# Side-chain swaps in a minibinder for a putative pterin-4-alpha-carbinolamine dehydratase

The target is a putative pterin-4-alpha-carbinolamine dehydratase from Actinomycetes.

Target sequence: MADPKQTLTPEQIADAGLTGWHQEDETLTARFDTGDFATGLAFVNRVGLSAEAANHHPEILLTYPEVTVTLSSHDVGGVTSRDLALAGTVSAHAEELGVTIAAD

Starting binder sequence: SLRMRIVTKTYDMKSARLRIGPGENPYDSAGGPKVTVNGELLAEGVIELDIELNEKKETATITAIYLEED

Every structure and outcome here comes from computation, and none has been measured in an experiment.

1. Is the binder swap A60V predicted to be favourable for binding the target? Yes, very favourable. In the binder's fifth strand, A60 only grazes F37, an aromatic residue on a target helix, whereas valine rests against it. The extra methyl groups probably fill a hydrophobic gap that alanine leaves open. This variant becomes the parent, the design on which further swaps are made and against which they are judged.

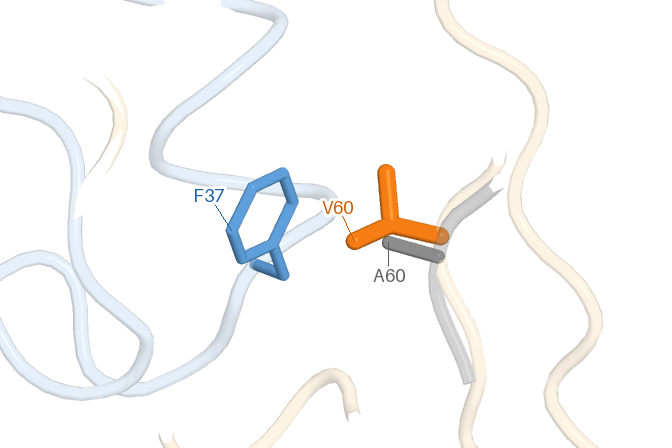
A60V beside target F37, with the old side chain in gray, the new one in orange and the target in blue. Each close-up shows one of several predicted models, with close polar atoms joined by dashes; some don't hold up in repeat predictions, and the text doesn't count them.

2. Should we expect the target to be bound less tightly after G21K? No, more tightly. Glycine, in the binder's second strand, makes only glancing contact with target P58 and E59. Lysine lies against E59, and the neighbouring binder residue P22 settles onto target H57, P58 and E59. A positive side chain beside a glutamate may help, as may the better seating of the proline. K21 is carried forward.

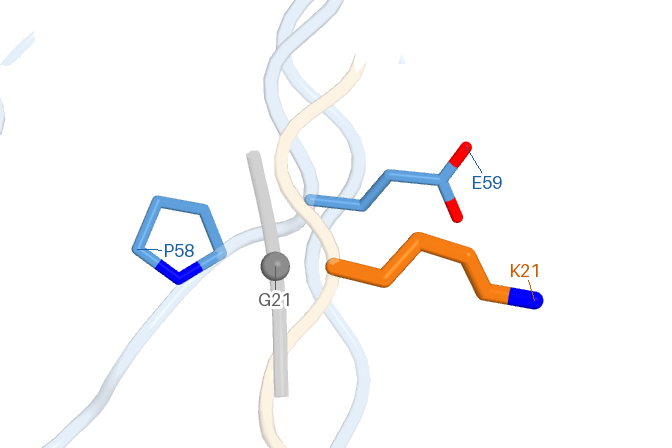
G21K with target residues P58 and E59.

3. Does V60M make this a weaker binder in the predictions? Yes, a much weaker one. Methionine touches target F37 just as valine does, so the loss is not a matter of a missing partner. A plausible reading is that this space suits a compact, branched side chain and accommodates a long, flexible one poorly. The parent keeps V60.

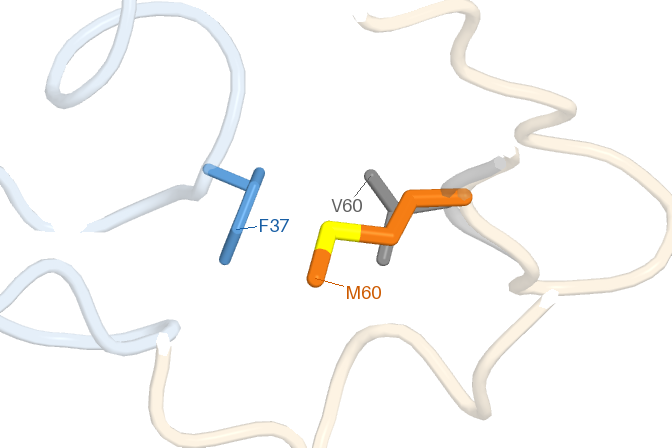
V60M next to target F37.

4. How is predicted binding affected by A16L? Negatively, and by a lot. A16 sits in a binder loop, just brushing target F37, L62, T63 and Y64. With leucine there, the binder cannot be placed reliably on the target, so there are no new contacts to inspect. The alanine may occupy a corner too tight for a larger residue, and it stays.

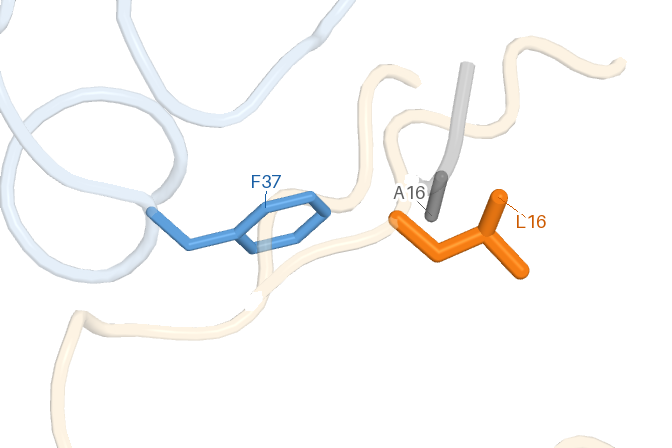
A16L near target F37, with the variant laid onto the parent's pose.

5. True or false: the M13L variant is predicted to bind less tightly than the parent. True, it is modelled as the looser binder. Either residue in this binder loop meets target F37 and Y64, but with leucine, binder L53 loses its contact with target L41. Unbranched methionine may adapt to the aromatic rings in a way that leucine cannot without disturbing nearby packing. M13 is retained.

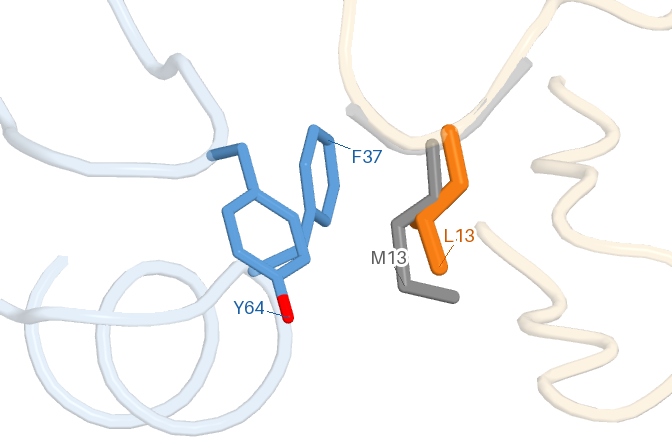
M13L with target F37 and Y64.

6. Is the P22F variant expected to bind more tightly or more loosely than the parent? Far more loosely. Proline, in the binder's second strand, nestles against target H57, P58 and E59, while the phenylalanine variant yields no trustworthy arrangement of the complex. The swap both adds bulk and removes proline's restraint on the backbone, and either could be responsible. The parent is unchanged.

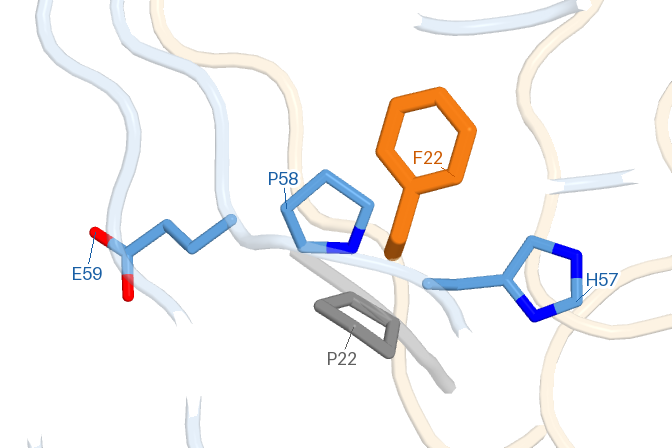
P22F superimposed on the parent's pose, with target H57, P58 and E59.

7. Do the predictions count L53F as a favourable change? No, a strongly unfavourable one. From the binder's fourth strand, leucine spans a hydrophobic helical patch made of target F37, A38 and L41. Phenylalanine keeps only A38, and the binder shifts on the target. The rigid ring seems to be a poor shape for this patch even though it is hydrophobic, and L53 stays.

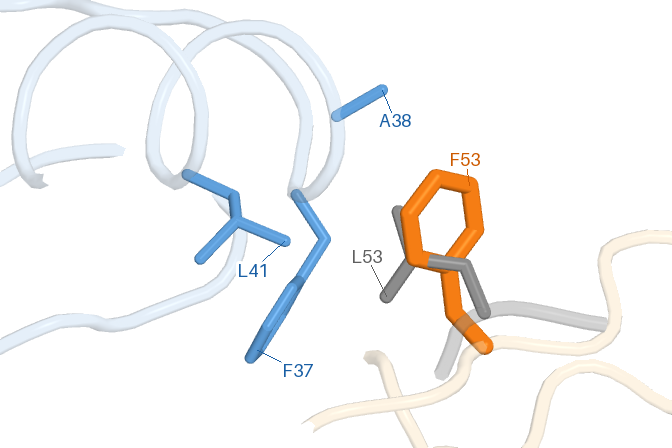
L53F beside target F37, A38 and L41.

8. Will the modelled binder hold the target less tightly after L18F? Yes, less tightly. L18, in the binder's second strand, forms a backbone hydrogen bond with target L62 and also packs against that residue. Phenylalanine preserves the bond but leans on target F37 instead. The ring may crowd an area already served by binder M13, L53 and V60. The swap is dropped.

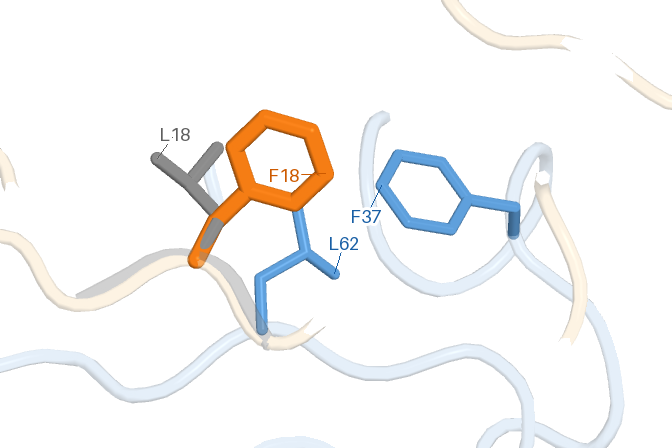
L18F with target F37 and L62.

9. Does the double swap L18V/P33Y give a weaker predicted binder? Not weaker; stronger, in fact. Valine keeps the backbone hydrogen bond to target L62 but gives up leucine's packing there. In the binder's third strand, P33 has no lasting contact with the target, whereas tyrosine hydrogen-bonds to target E52 and H57. Those bonds are a tempting explanation, but the swaps arrive together, so neither can claim the gain alone. Both enter the parent.

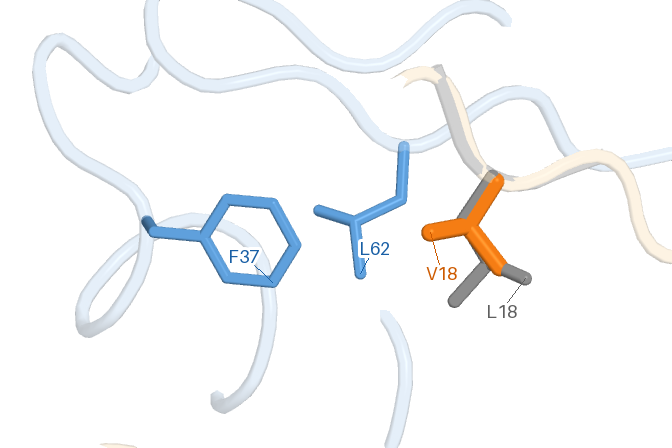
The L18V swap with target F37 and L62.

10. What does V60L do to computed binding? It weakens it. Leucine still reaches target F37, but binder P22 loses touch with target P58, hinting that the extra length is felt elsewhere in the interface. With alanine apparently too small and both methionine and leucine too long, position 60 looks sensitive to size. Valine remains.

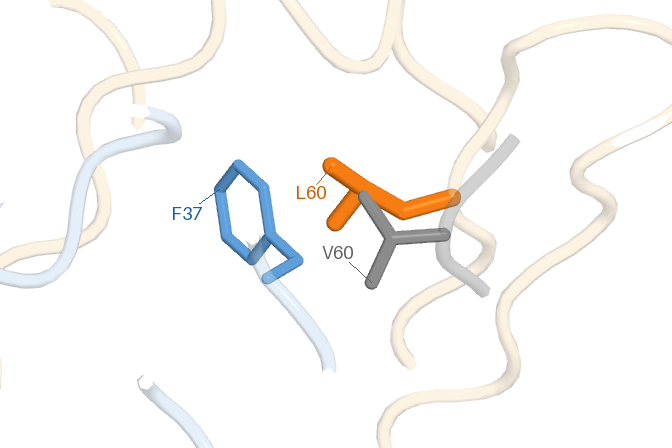
V60L next to target F37.

11. True or false: V18F loosens predicted binding relative to the parent. True, it loosens it. The backbone hydrogen bond to target L62 survives, phenylalanine adds packing against target F37 and L62, and binder Y33 now presses on target H57. Added contacts evidently need not make a better design. Phenylalanine here has now lost to both leucine and valine, perhaps because of its bulk, and V18 stays.

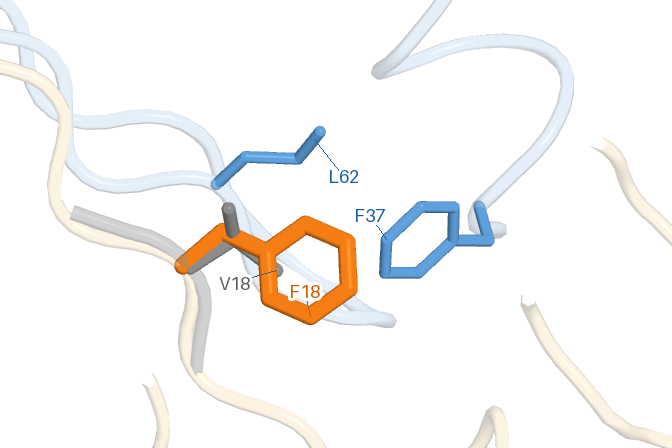
V18F with target F37 and L62.

12. Does the K56E variant bind more tightly or more loosely than the parent in the predictions? Neither; it does about as well. This binder loop position makes no consistent contact with the target as lysine or as glutamate, which probably explains why reversing its charge matters so little. Binder Y33 gains packing against target H57 without a clear benefit. The parent keeps K56.

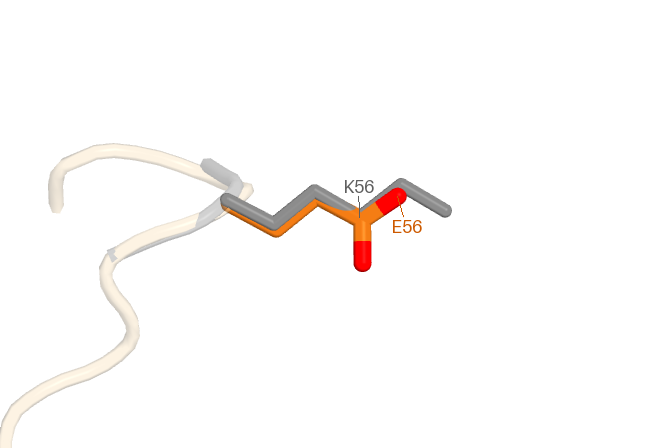
K56E, with no target residue close enough to be drawn.

13. Is P22W expected to be favourable for binding? No, it is highly unfavourable. Proline's fit against target H57, P58 and E59 gives way to a complex too uncertain to interpret. This echoes the phenylalanine result and suggests that a large aromatic residue cannot stand in for proline here, though it says nothing about smaller replacements. P22 is kept.

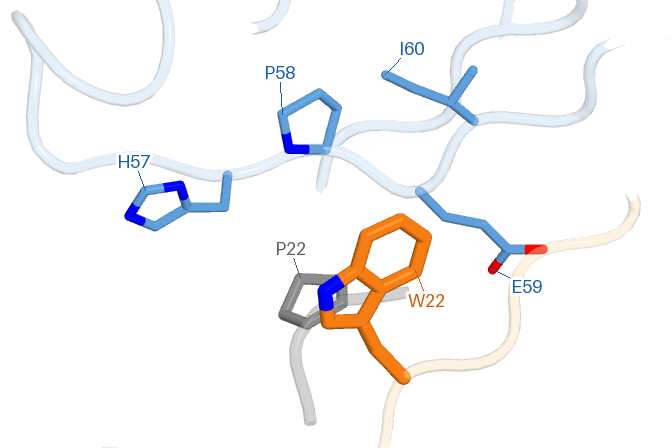
P22W laid onto the parent's pose, with target H57, P58, E59 and I60.

14. Is the target predicted to be bound less tightly after V18I/K21G? Yes, far less tightly. Isoleucine retains the backbone bond to target L62 and adds packing with target F37 and L62, while binder Y33 packs against target H57. Glycine, however, only skims target P58 and E59, and binder P22 comes away from P58. Losing lysine is a reasonable suspect given the earlier gain from G21K, but isoleucine is not tested alone and may contribute. Neither swap is kept.

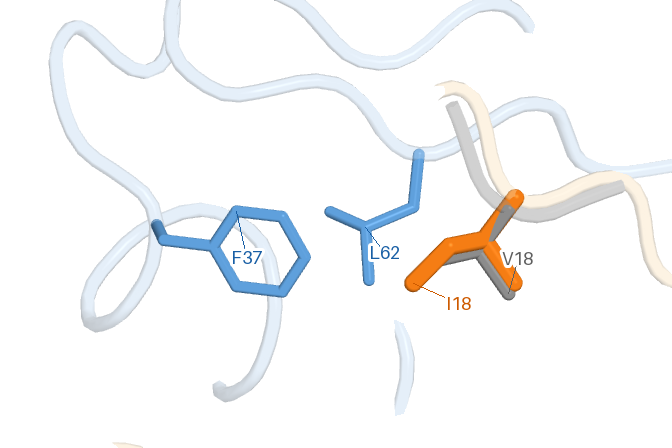
The V18I swap with target F37 and L62.

15. How is modelled binding affected by Y33H? It isn't, really. Histidine loses tyrosine's hydrogen bonds to target E52 and H57 and makes only faint contact with H57. That suggests the bonds are dispensable, and that the earlier gain from L18V/P33Y might owe something to the valine or simply to replacing proline. With no clear improvement, Y33 stays in the parent.

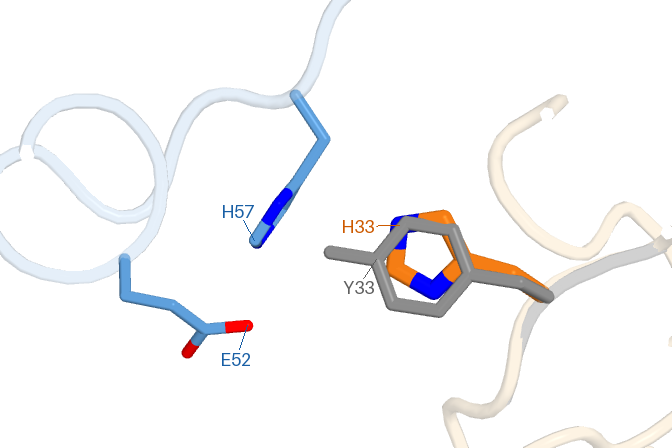
Y33H with target E52 and H57.

16. True or false: the I51K variant is computed to bind less tightly than the parent. True, and by a wide margin. I51, in the binder's fourth strand, sits against target L41. Lysine reaches both A38 and L41, but binder L53 loses its hold on target F37, A38 and L41. New contacts from binder A16 to target F37, and from binder V18 to target F37 and L62, do not compensate. A charge on this hydrophobic patch is probably costly, and I51 is retained.

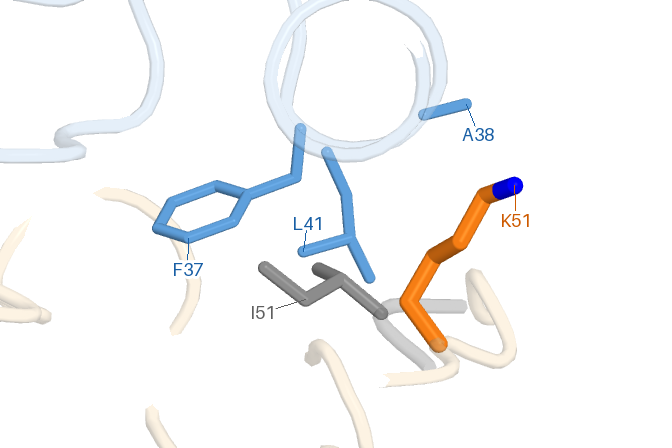
I51K with target F37, A38 and L41, the parent laid onto the variant's pose.

17. Would we expect R17N/R19F to bind more tightly or more loosely than the parent? Neither; it comes out about level. In the binder loop, asparagine keeps R17's contact with target T63 but loses target L61. In the second strand, phenylalanine gives up R19's salt bridge to target E59, still lies against E59 and L61, and adds target I60. New packing may offset the losses, or both swaps may matter little. The arginines stay.

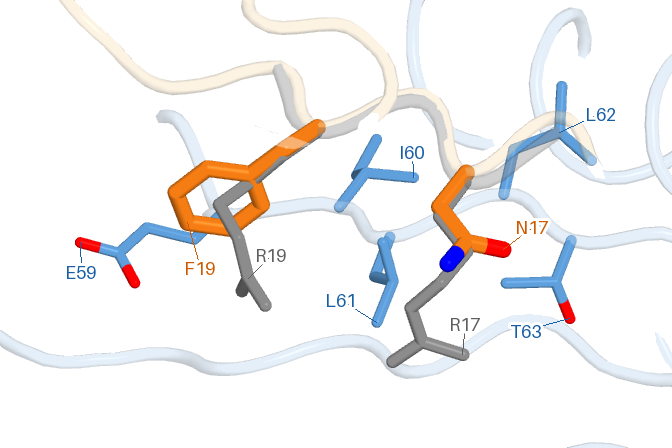
R17N/R19F with target E59, I60, L61, L62 and T63.

18. Is K21I/I51Y a favourable change for predicted binding? No, it is unfavourable. Isoleucine still touches target E59 but lacks lysine's complementary charge. Tyrosine keeps I51's contact with target L41 and extends to target L62, bringing a larger, partly polar group to a hydrophobic surface. Either swap could account for the decline, and the contacts do not settle which. Both are discarded.

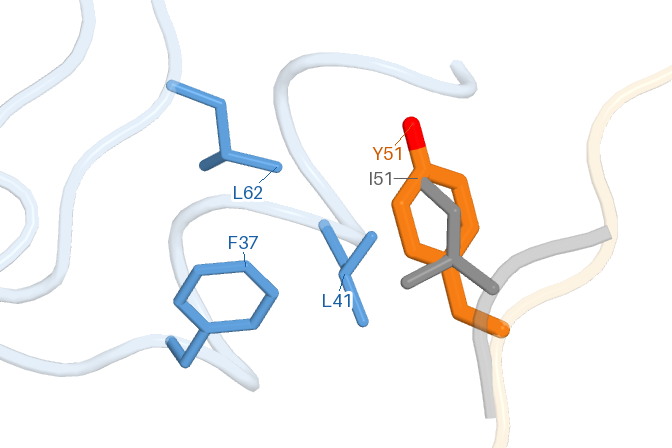
The I51Y swap with target F37, L41 and L62.

The best design in the series is L18V/G21K/P33Y/A60V. It ranks far above the starting binder, and its interface is predicted with confidence.

Final binder sequence: SLRMRIVTKTYDMKSARVRIKPGENPYDSAGGYKVTVNGELLAEGVIELDIELNEKKETVTITAIYLEED

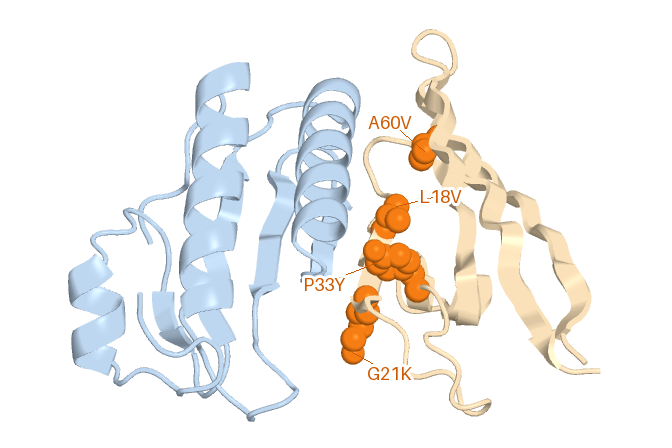
The whole final complex, with the target in pale blue, the binder in pale orange and the side chains that differ from the start as orange spheres.

So what does this target want from a binder? The predictions favour closely fitted hydrophobic side chains around target F37, A38 and L41. On the binder, that means valine at 60 rather than alanine, leucine or methionine, along with leucine at 53 and isoleucine at 51. Methionine at 13 is preferred to leucine against target F37 and Y64, and alanine to leucine at 16.

They also favour a binder strand that pairs with the target's, through backbone hydrogen bonds from binder V18 and I20 to target L62 and I60. Along that strand, the preferred residues are a modest aliphatic one at 18, lysine at 21 beside target E59, and proline at 22 against target H57, P58 and E59. There is more freedom elsewhere on the binder: histidine serves about as well as tyrosine at 33, position 56 takes either charge, and R17N/R19F is tolerated as a pair.

What the predictions mostly discourage is extra bulk where the fit is already close, especially aromatic rings at binder positions 18, 22 and 53. They also argue against glycine at 21 and against a charged lysine at 51. On this surface, a side chain's shape and chemistry appear to matter more than how much of the target it can reach.